The target is D-ribose pyranase from Shouchella clausii.

Target sequence: MKKLGILNRDIARVLASLGHTDQIVIADCGLPIPSNVECIDLSIRLGVPNFVDVLTEVLADMEVELMMAATEVRTESPSIHQELENRQISIRYLPHDELKAETSKAKAIIRTGECAPYANVILRAGVIF

Starting minibinder sequence: SMAELMSLKRERQYFRDNFKDYQRLVADYSRERRKAVAKAAGGSKAGKRDARILKRGIRNNRRVMRSLRLVLRMLKGQIEAVEAA

Predicted starting complex, target first:
């Protein structure tokens, strides 16, 4: 569910349309994109925009009840892992192959320029009371 | 350093694995698109819709594959530079 502040029209539209338990993905530059899922491609060049900046802006505008991330991120991209943990949102870790399969359920994938491996998160929408 | 080289090689492997996934995905979508096109030729409105969705999916994933080639080229250069130092 959308709060406020995002100027990107595609992201703002998707966030405004989210119902409880709908999911979106914030992805590094290499995540496969299922044909049935809208891709909002923010990438400008390698590393830009980075994952953390996009995550921060989306979380400021979206109520999230659960994050899902690859178990591999813990060892392969520890700084990304720490940024996810710092958000104090419940995190479920899945093997990367299972995470990829889950992305087919998303309303949209927001693709960043992030090059750190396994820098992907599925965000499940919560409710605003 | 050896730690830097190991990190770069792990990044390279991640993107190599993703590239293989994209190849498989595009092959699967292409096969399904041919089926949808055949149904559309027989008059199916669902076939026409499916063919359009799959064409867009193929195009989008091929575009990402091009960017992955750039990532892998960048990593190759970085690995070579560290190995030469």
């Amino acid at each position: 569910m959308k709060k406020l502040g995002i100027l990107n029209r595609d992201i703002a539209r998707v966030l405004a349309s989210l119902g409880h338990t709908d999911q979106i993905v914030i992805a590094d530059c290499g995540l496969p994109i299922p044909s049935n899922v809208e891709c909002i491609d923010l990438s400008i060049r390698l590393g830009v925009p980075n994952f953390v900046d996009v995550l921060t802006e989306v979380l400021a505008d979206m109520e999230v009840e659960l994050m899902m991330a690859a178990t591999e991120v813990r060892t392969e991209s520890p700084s990304i892992h720490q940024e996810l943990e710092n958000r104090q949102i419940s995190i479920r870790y899945l093997p990367h192959d299972e995470l990829k399969a889950e992305t087919s359920k998303a309303k949209a994938i927001i693709r960043t320029g992030e090059c750190a491996p396994y820098a992907n998160v599925i965000l499940r929408a919560g409710v605003i009371f | 350093s050896m730690a830097e080289l190991m990190s770069l090689k792990r990044e390279r492997q991640y993107f190599r694995d993703n590239f293989k996934d994209y190849q498989r995905l595009v092959a699967d979508y292409s096969r399904e698109r041919r089926k949808a096109v055949a149904k559309a030729a027989g008059g199916s409105k669902a076939g026409k819709r499916d063919a359009r969705i799959l064409k867009r999916g193929i195009r989008n994933n091929r575009r990402v594959m091009r960017s992955l080639r750039l990532v892998l080229r960048m990593l190759k250069g970085q690995i070579e530079a560290v190995e030469a130092a």

Every structure and binding outcome here is a computed prediction, with no experimental measurement behind it.

Trial 1. The E11A variant is predicted to bind about as well as the starting design. Glu11, on the binder's first helix, rests against target Pro117, whereas alanine only grazes that proline and target Cys115. Elsewhere, binder Tyr14 and Tyr22 lose hydrogen bonds to the target backbone, while new packing appears, including binder Asp21 against target Pro32. These shifts may offset one another. The starting sequence remains the working design.

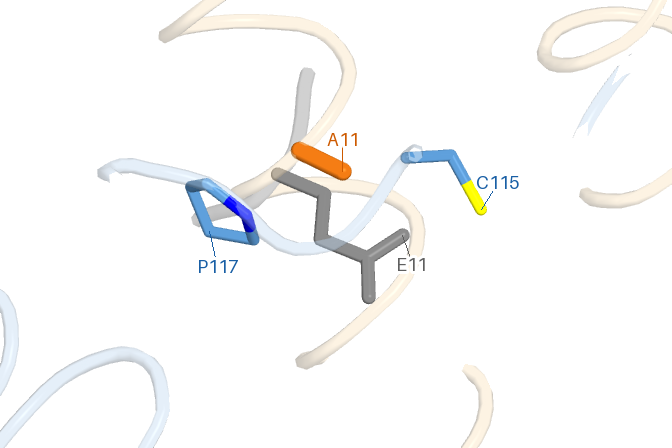
E11A beside target Cys115 and Pro117, with the old side chain in gray, the new one in orange and target residues in blue. The close-ups each come from a single predicted structure, whose polar contacts are dashed; the text counts only contacts that most of the models share.

Trial 2. The paired substitutions R63A and L68I seem to help predicted binding. Both lie on the binder's second helix. Alanine at 63 gives up a salt bridge to target Asp41 and only brushes target Arg111. At 68, leucine scarcely reaches target Cys29 and Gly30, but isoleucine settles against Gly30, which loses its contact with binder Phe15. Isoleucine branches close to the backbone and may fit better against the surface a glycine leaves open, though neither substitution is tested alone. Both enter the working design.

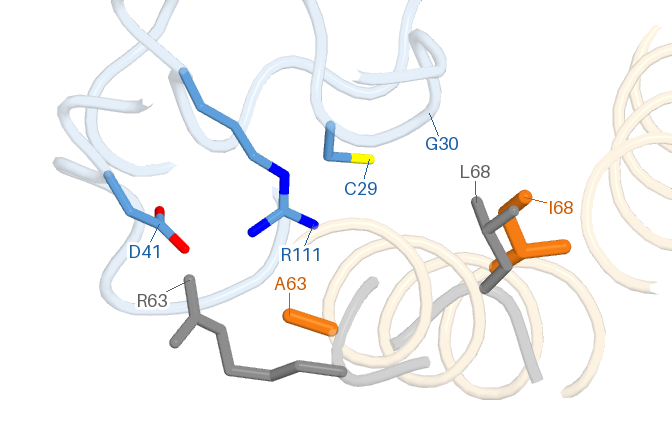
R63A and L68I with target Cys29, Gly30, Asp41 and Arg111.

Trial 3 evaluates Y14L. This binder is predicted to bind more strongly than the working design. Tyr14, on the first helix, lies against target Pro117 and Tyr118 and hydrogen bonds to the latter's backbone. Leucine keeps only the packing with Tyr118, while binder Ala63 gains a backbone hydrogen bond to target Arg111. A smaller hydrophobic side chain appears sufficient for this loop, although the local contacts do not explain why it does better. Y14L is carried forward.

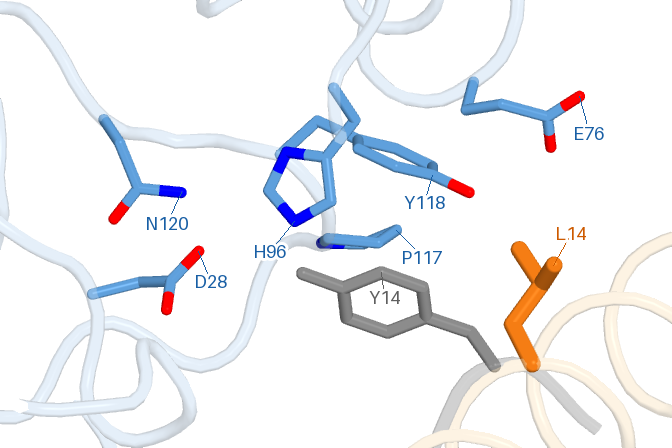
Y14L among target Asp28, Glu76, His96, Pro117, Tyr118 and Asn120.

Trial 4. Carrying V71Y, the binder is impaired in modelled binding relative to the working design. Val71, on the second helix, meets target Leu46. Tyrosine retains that contact and reaches target Cys115, but binder Leu70 and Met74 both come away from Leu46, and binder Val64 trades target Ile33 for Arg111. The large ring probably disturbs a patch that several smaller side chains cover together. Valine stays.

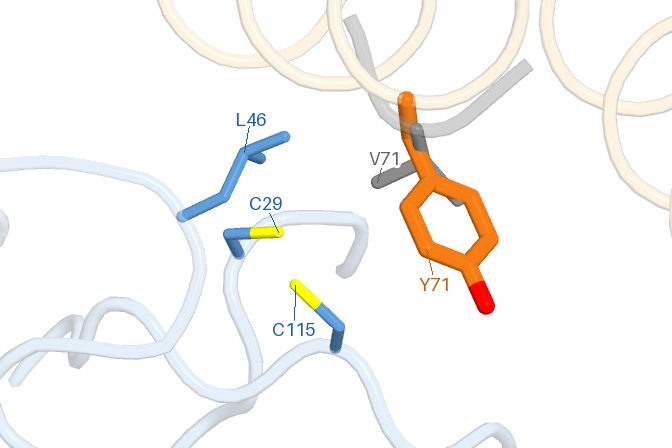
V71Y with target Cys29, Leu46 and Cys115.

Trial 5. The L54N substitution is expected to leave the binder less able to bind the target. Either residue at this second-helix position makes only glancing contact with target Ser35. Farther away, binder Arg56 gains a hydrogen bond to the backbone of target Asn36, and binder Arg10 loses its salt bridge to target Glu76. The contacts offer no clear explanation, though asparagine's lower helix propensity could contribute. The working design keeps leucine.

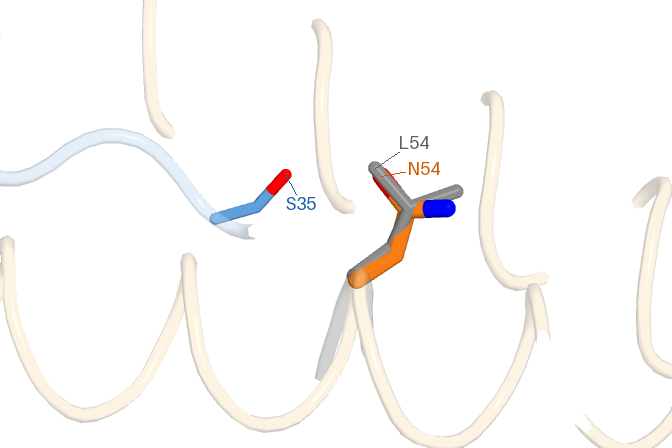
L54N next to target Ser35.

Trial 6. The S67V variant is predicted to be a far weaker binder than the working design. Ser67, on the second helix, sits against target Cys29 and hydrogen bonds to target Arg111. With valine, no reliable bound arrangement emerges, so there are no new contacts to compare. Valine removes the hydroxyl and adds branched bulk, and either could be costly at a close, partly polar site. Serine is retained.

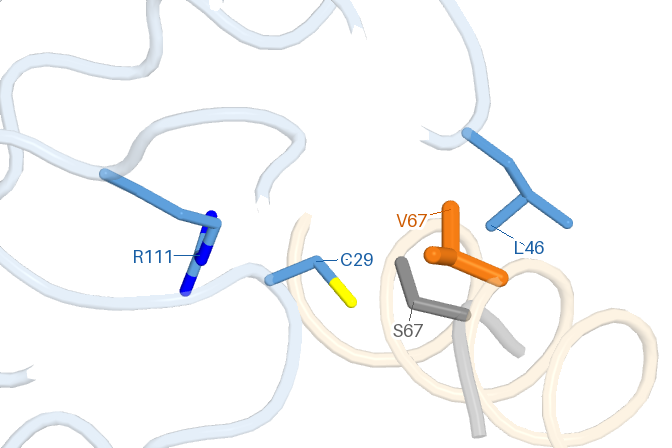
S67V with target Cys29, Leu46 and Arg111.

Trial 7. The R10D change seems to do little to predicted binding. Arg10, on the first helix, forms a salt bridge with target Glu76, while the shorter, negatively charged aspartate finds no lasting partner. Binder Val64 and Met74 also lose their packing with target Ile33 and Leu46, respectively. Tolerance of a charge reversal suggests that this salt bridge contributes little, as is common for ion pairs exposed to water. The substitution is not kept.

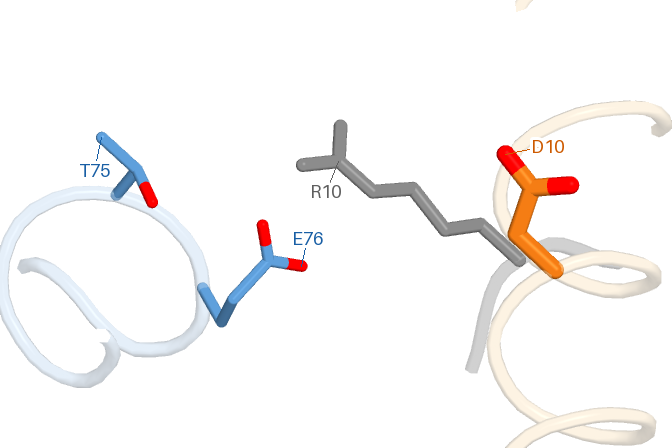
R10D near target Thr75 and Glu76.

Trial 8 evaluates E11A again, now alongside Leu14, Ala63 and Ile68 in the binder. This variant is computed to bind more strongly than the working design. As before, glutamate's packing against target Pro117 dwindles to a light touch, but this time no contacts are lost elsewhere. Alanine favors helices and removes a charge beside a nonpolar ring, benefits that the lost hydrogen bonds may have masked in trial 1. E11A joins the working design.

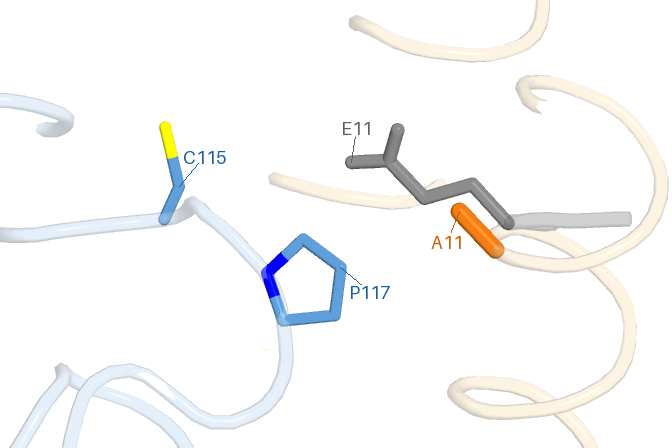
E11A with target Cys115 and Pro117.

Trial 9. Carrying Y22A, the binder is greatly improved in predicted binding over the working design. Tyr22, on the first helix, contacts target Gly30 and Pro32 and hydrogen bonds to the Gly30 backbone. Alanine hardly reaches Pro32, but binder Asn18 takes over both the hydrogen bond and the packing against that proline. Binder Ala11 also closes onto target Pro117, although binder Met74 leaves target Leu46. Removing the ring plausibly lets the first helix seat better against the target's loops. Y22A is carried forward.

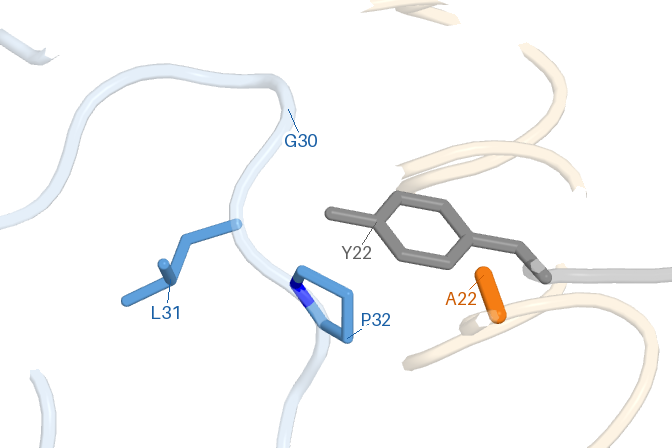
Y22A beside target Gly30, Leu31 and Pro32.

Trial 10. Together, A11L and N18R are predicted to leave the binder less able to bind the target. On the first helix, leucine at 11 meets target Pro117 as alanine does. Arginine at 18 abandons asparagine's hydrogen bonds to target Gly30 and Lys100 and its packing with Pro32. Instead it lies against target His96 and Tyr118, hydrogen bonding to the latter. Binder Phe15 also loses contact with target Pro117. Loss of the asparagine's interactions may matter, but so may the extra bulk at 11. Neither substitution is kept.

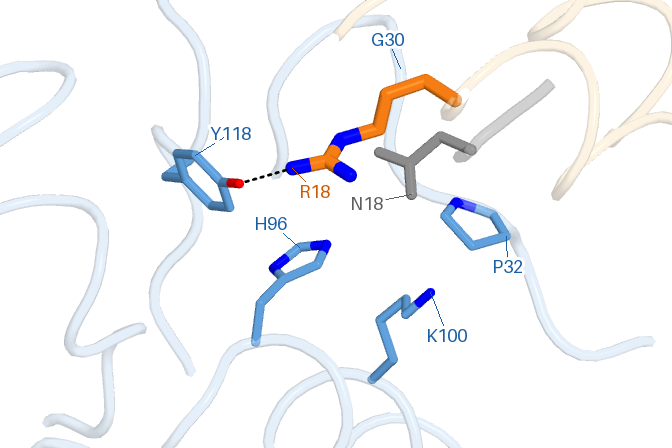
N18R among target Gly30, Pro32, His96, Lys100 and Tyr118.

Trial 11. The S7R variant is essentially no different from the working design in computed binding. Ser7, early in the first helix, only skims target Glu76. Arginine is long enough to lie against it, but forms no salt bridge. As with R10D, contact with this glutamate appears to matter little. Serine stays.

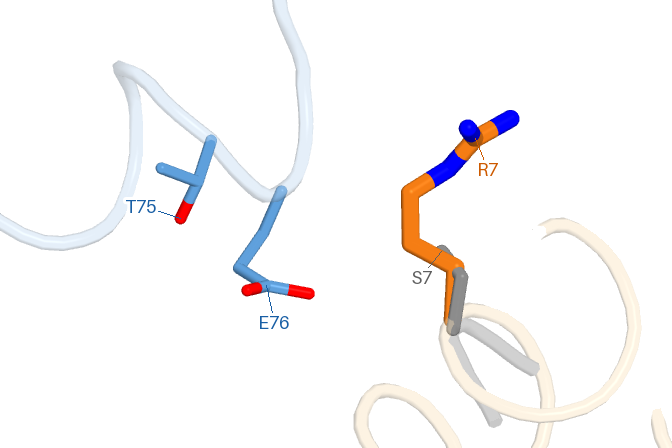
S7R near target Thr75 and Glu76.

Trial 12. The combination of L14Y and N18R seems to make no real difference to predicted binding. The restored tyrosine keeps leucine's contacts with target Pro117 and Tyr118, adds packing with Asp28 and His96, and hydrogen bonds to Asp28, Asn120 and the Tyr118 backbone. Arginine at 18 again loses the asparagine's interactions, now resting on target His96 with its positive charge near target Lys100. Gains at 14 may balance losses at 18, so leucine's earlier advantage need not hold in every setting. The working design is unchanged.

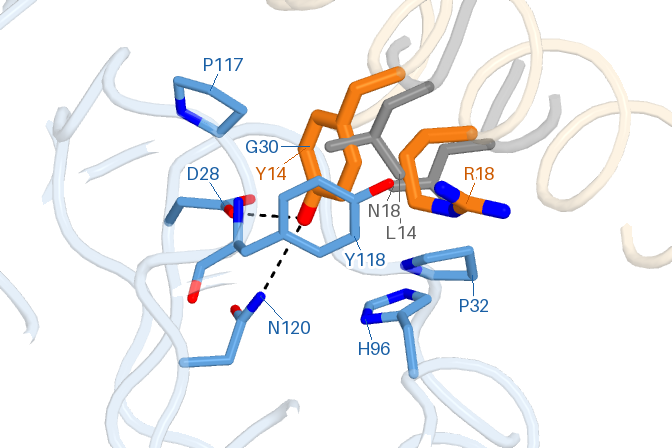
L14Y and N18R with target Asp28, Gly30, Pro32, His96, Pro117, Tyr118 and Asn120.

Trial 13 evaluates A22M. This binder is modelled as binding more weakly than the working design. Methionine makes fuller contact with target Pro32 than alanine does, but binder Asn18 loses both that proline and its hydrogen bond to target Gly30, and binder Ala11 leaves target Pro117. This undoes the contact gains of trial 9 and supports the inference that bulk at 22 keeps neighboring residues from seating. Alanine is retained.

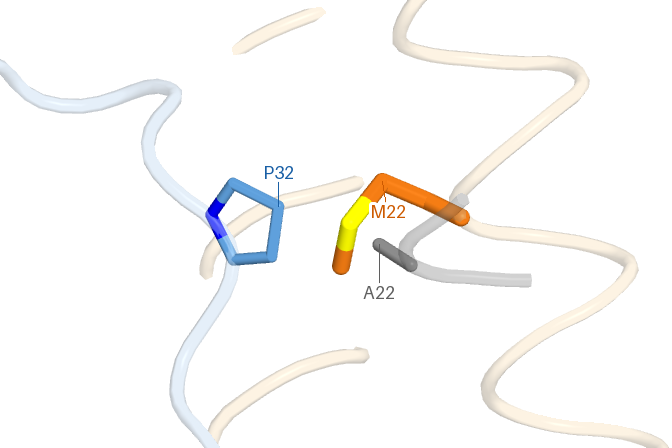
A22M beside target Pro32.

Trial 14. Carrying Y29E and N61V, the binder is impaired in predicted binding relative to the working design. On the first helix, glutamate at 29 keeps tyrosine's contacts with target Ser35 and adds a hydrogen bond to its side chain, but loses the packing against target Pro34. On the second, valine at 61 cannot reproduce asparagine's hydrogen bond to the backbone of target Ile33 and makes little contact. Binder Ile53 and Asn60 also lose packing along this loop. Either substitution could be responsible, and neither is kept.

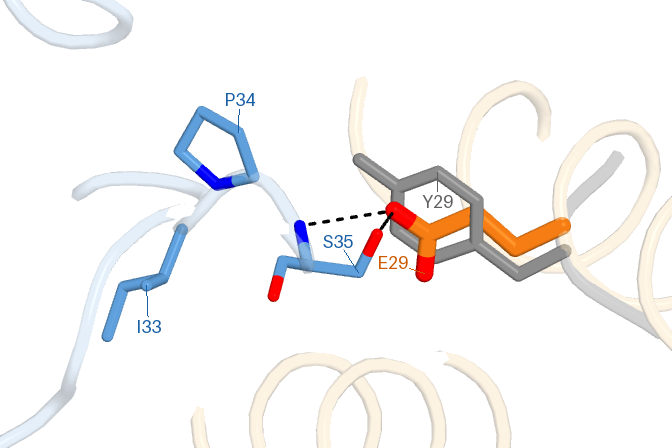
Y29E with target Ile33, Pro34 and Ser35.

The best design overall is the one from trial 9, which carries E11A, Y14L, Y22A, R63A and L68I and is predicted to bind far better than the start.

Final sequence: SMAELMSLKRARQLFRDNFKDAQRLVADYSRERRKAVAKAAGGSKAGKRDARILKRGIRNNRAVMRSIRLVLRMLKGQIEAVEAA

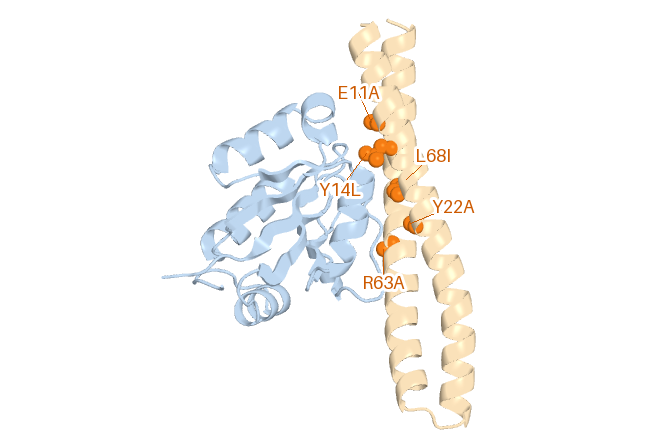
The final complex, with the target in pale blue, the binder in pale orange and side chains that differ from the start as orange spheres.

The predictions favor a binder whose two helices fit closely along the target loop from Cys29 to Ser35 and hydrogen bond to its backbone. In the binder, Asn18, Asn61 and Tyr29 supply those bonds, to target Gly30, Ile33 and Ser35 respectively, although each is replaced only in a paired trial. The clearest preferences are for small side chains: alanine at 22, which appears to make room for Asn18, and serine at 67, which hydrogen bonds to target Arg111.

Around these positions, the predictions favor modest nonpolar side chains: binder Ala11 and Leu14, with Phe15 beside them, at the target's Pro117 and Tyr118 loop, binder Val64 and Ile68 at target Gly30, and binder Leu70 and Val71 at target Leu46. They disfavor bulk at binder position 22, tyrosine at 71, asparagine at 54 and especially valine at 67. Pairing a charge with target Glu76 brings little predicted benefit, and a larger side chain's added contacts should be weighed against those its neighbors lose.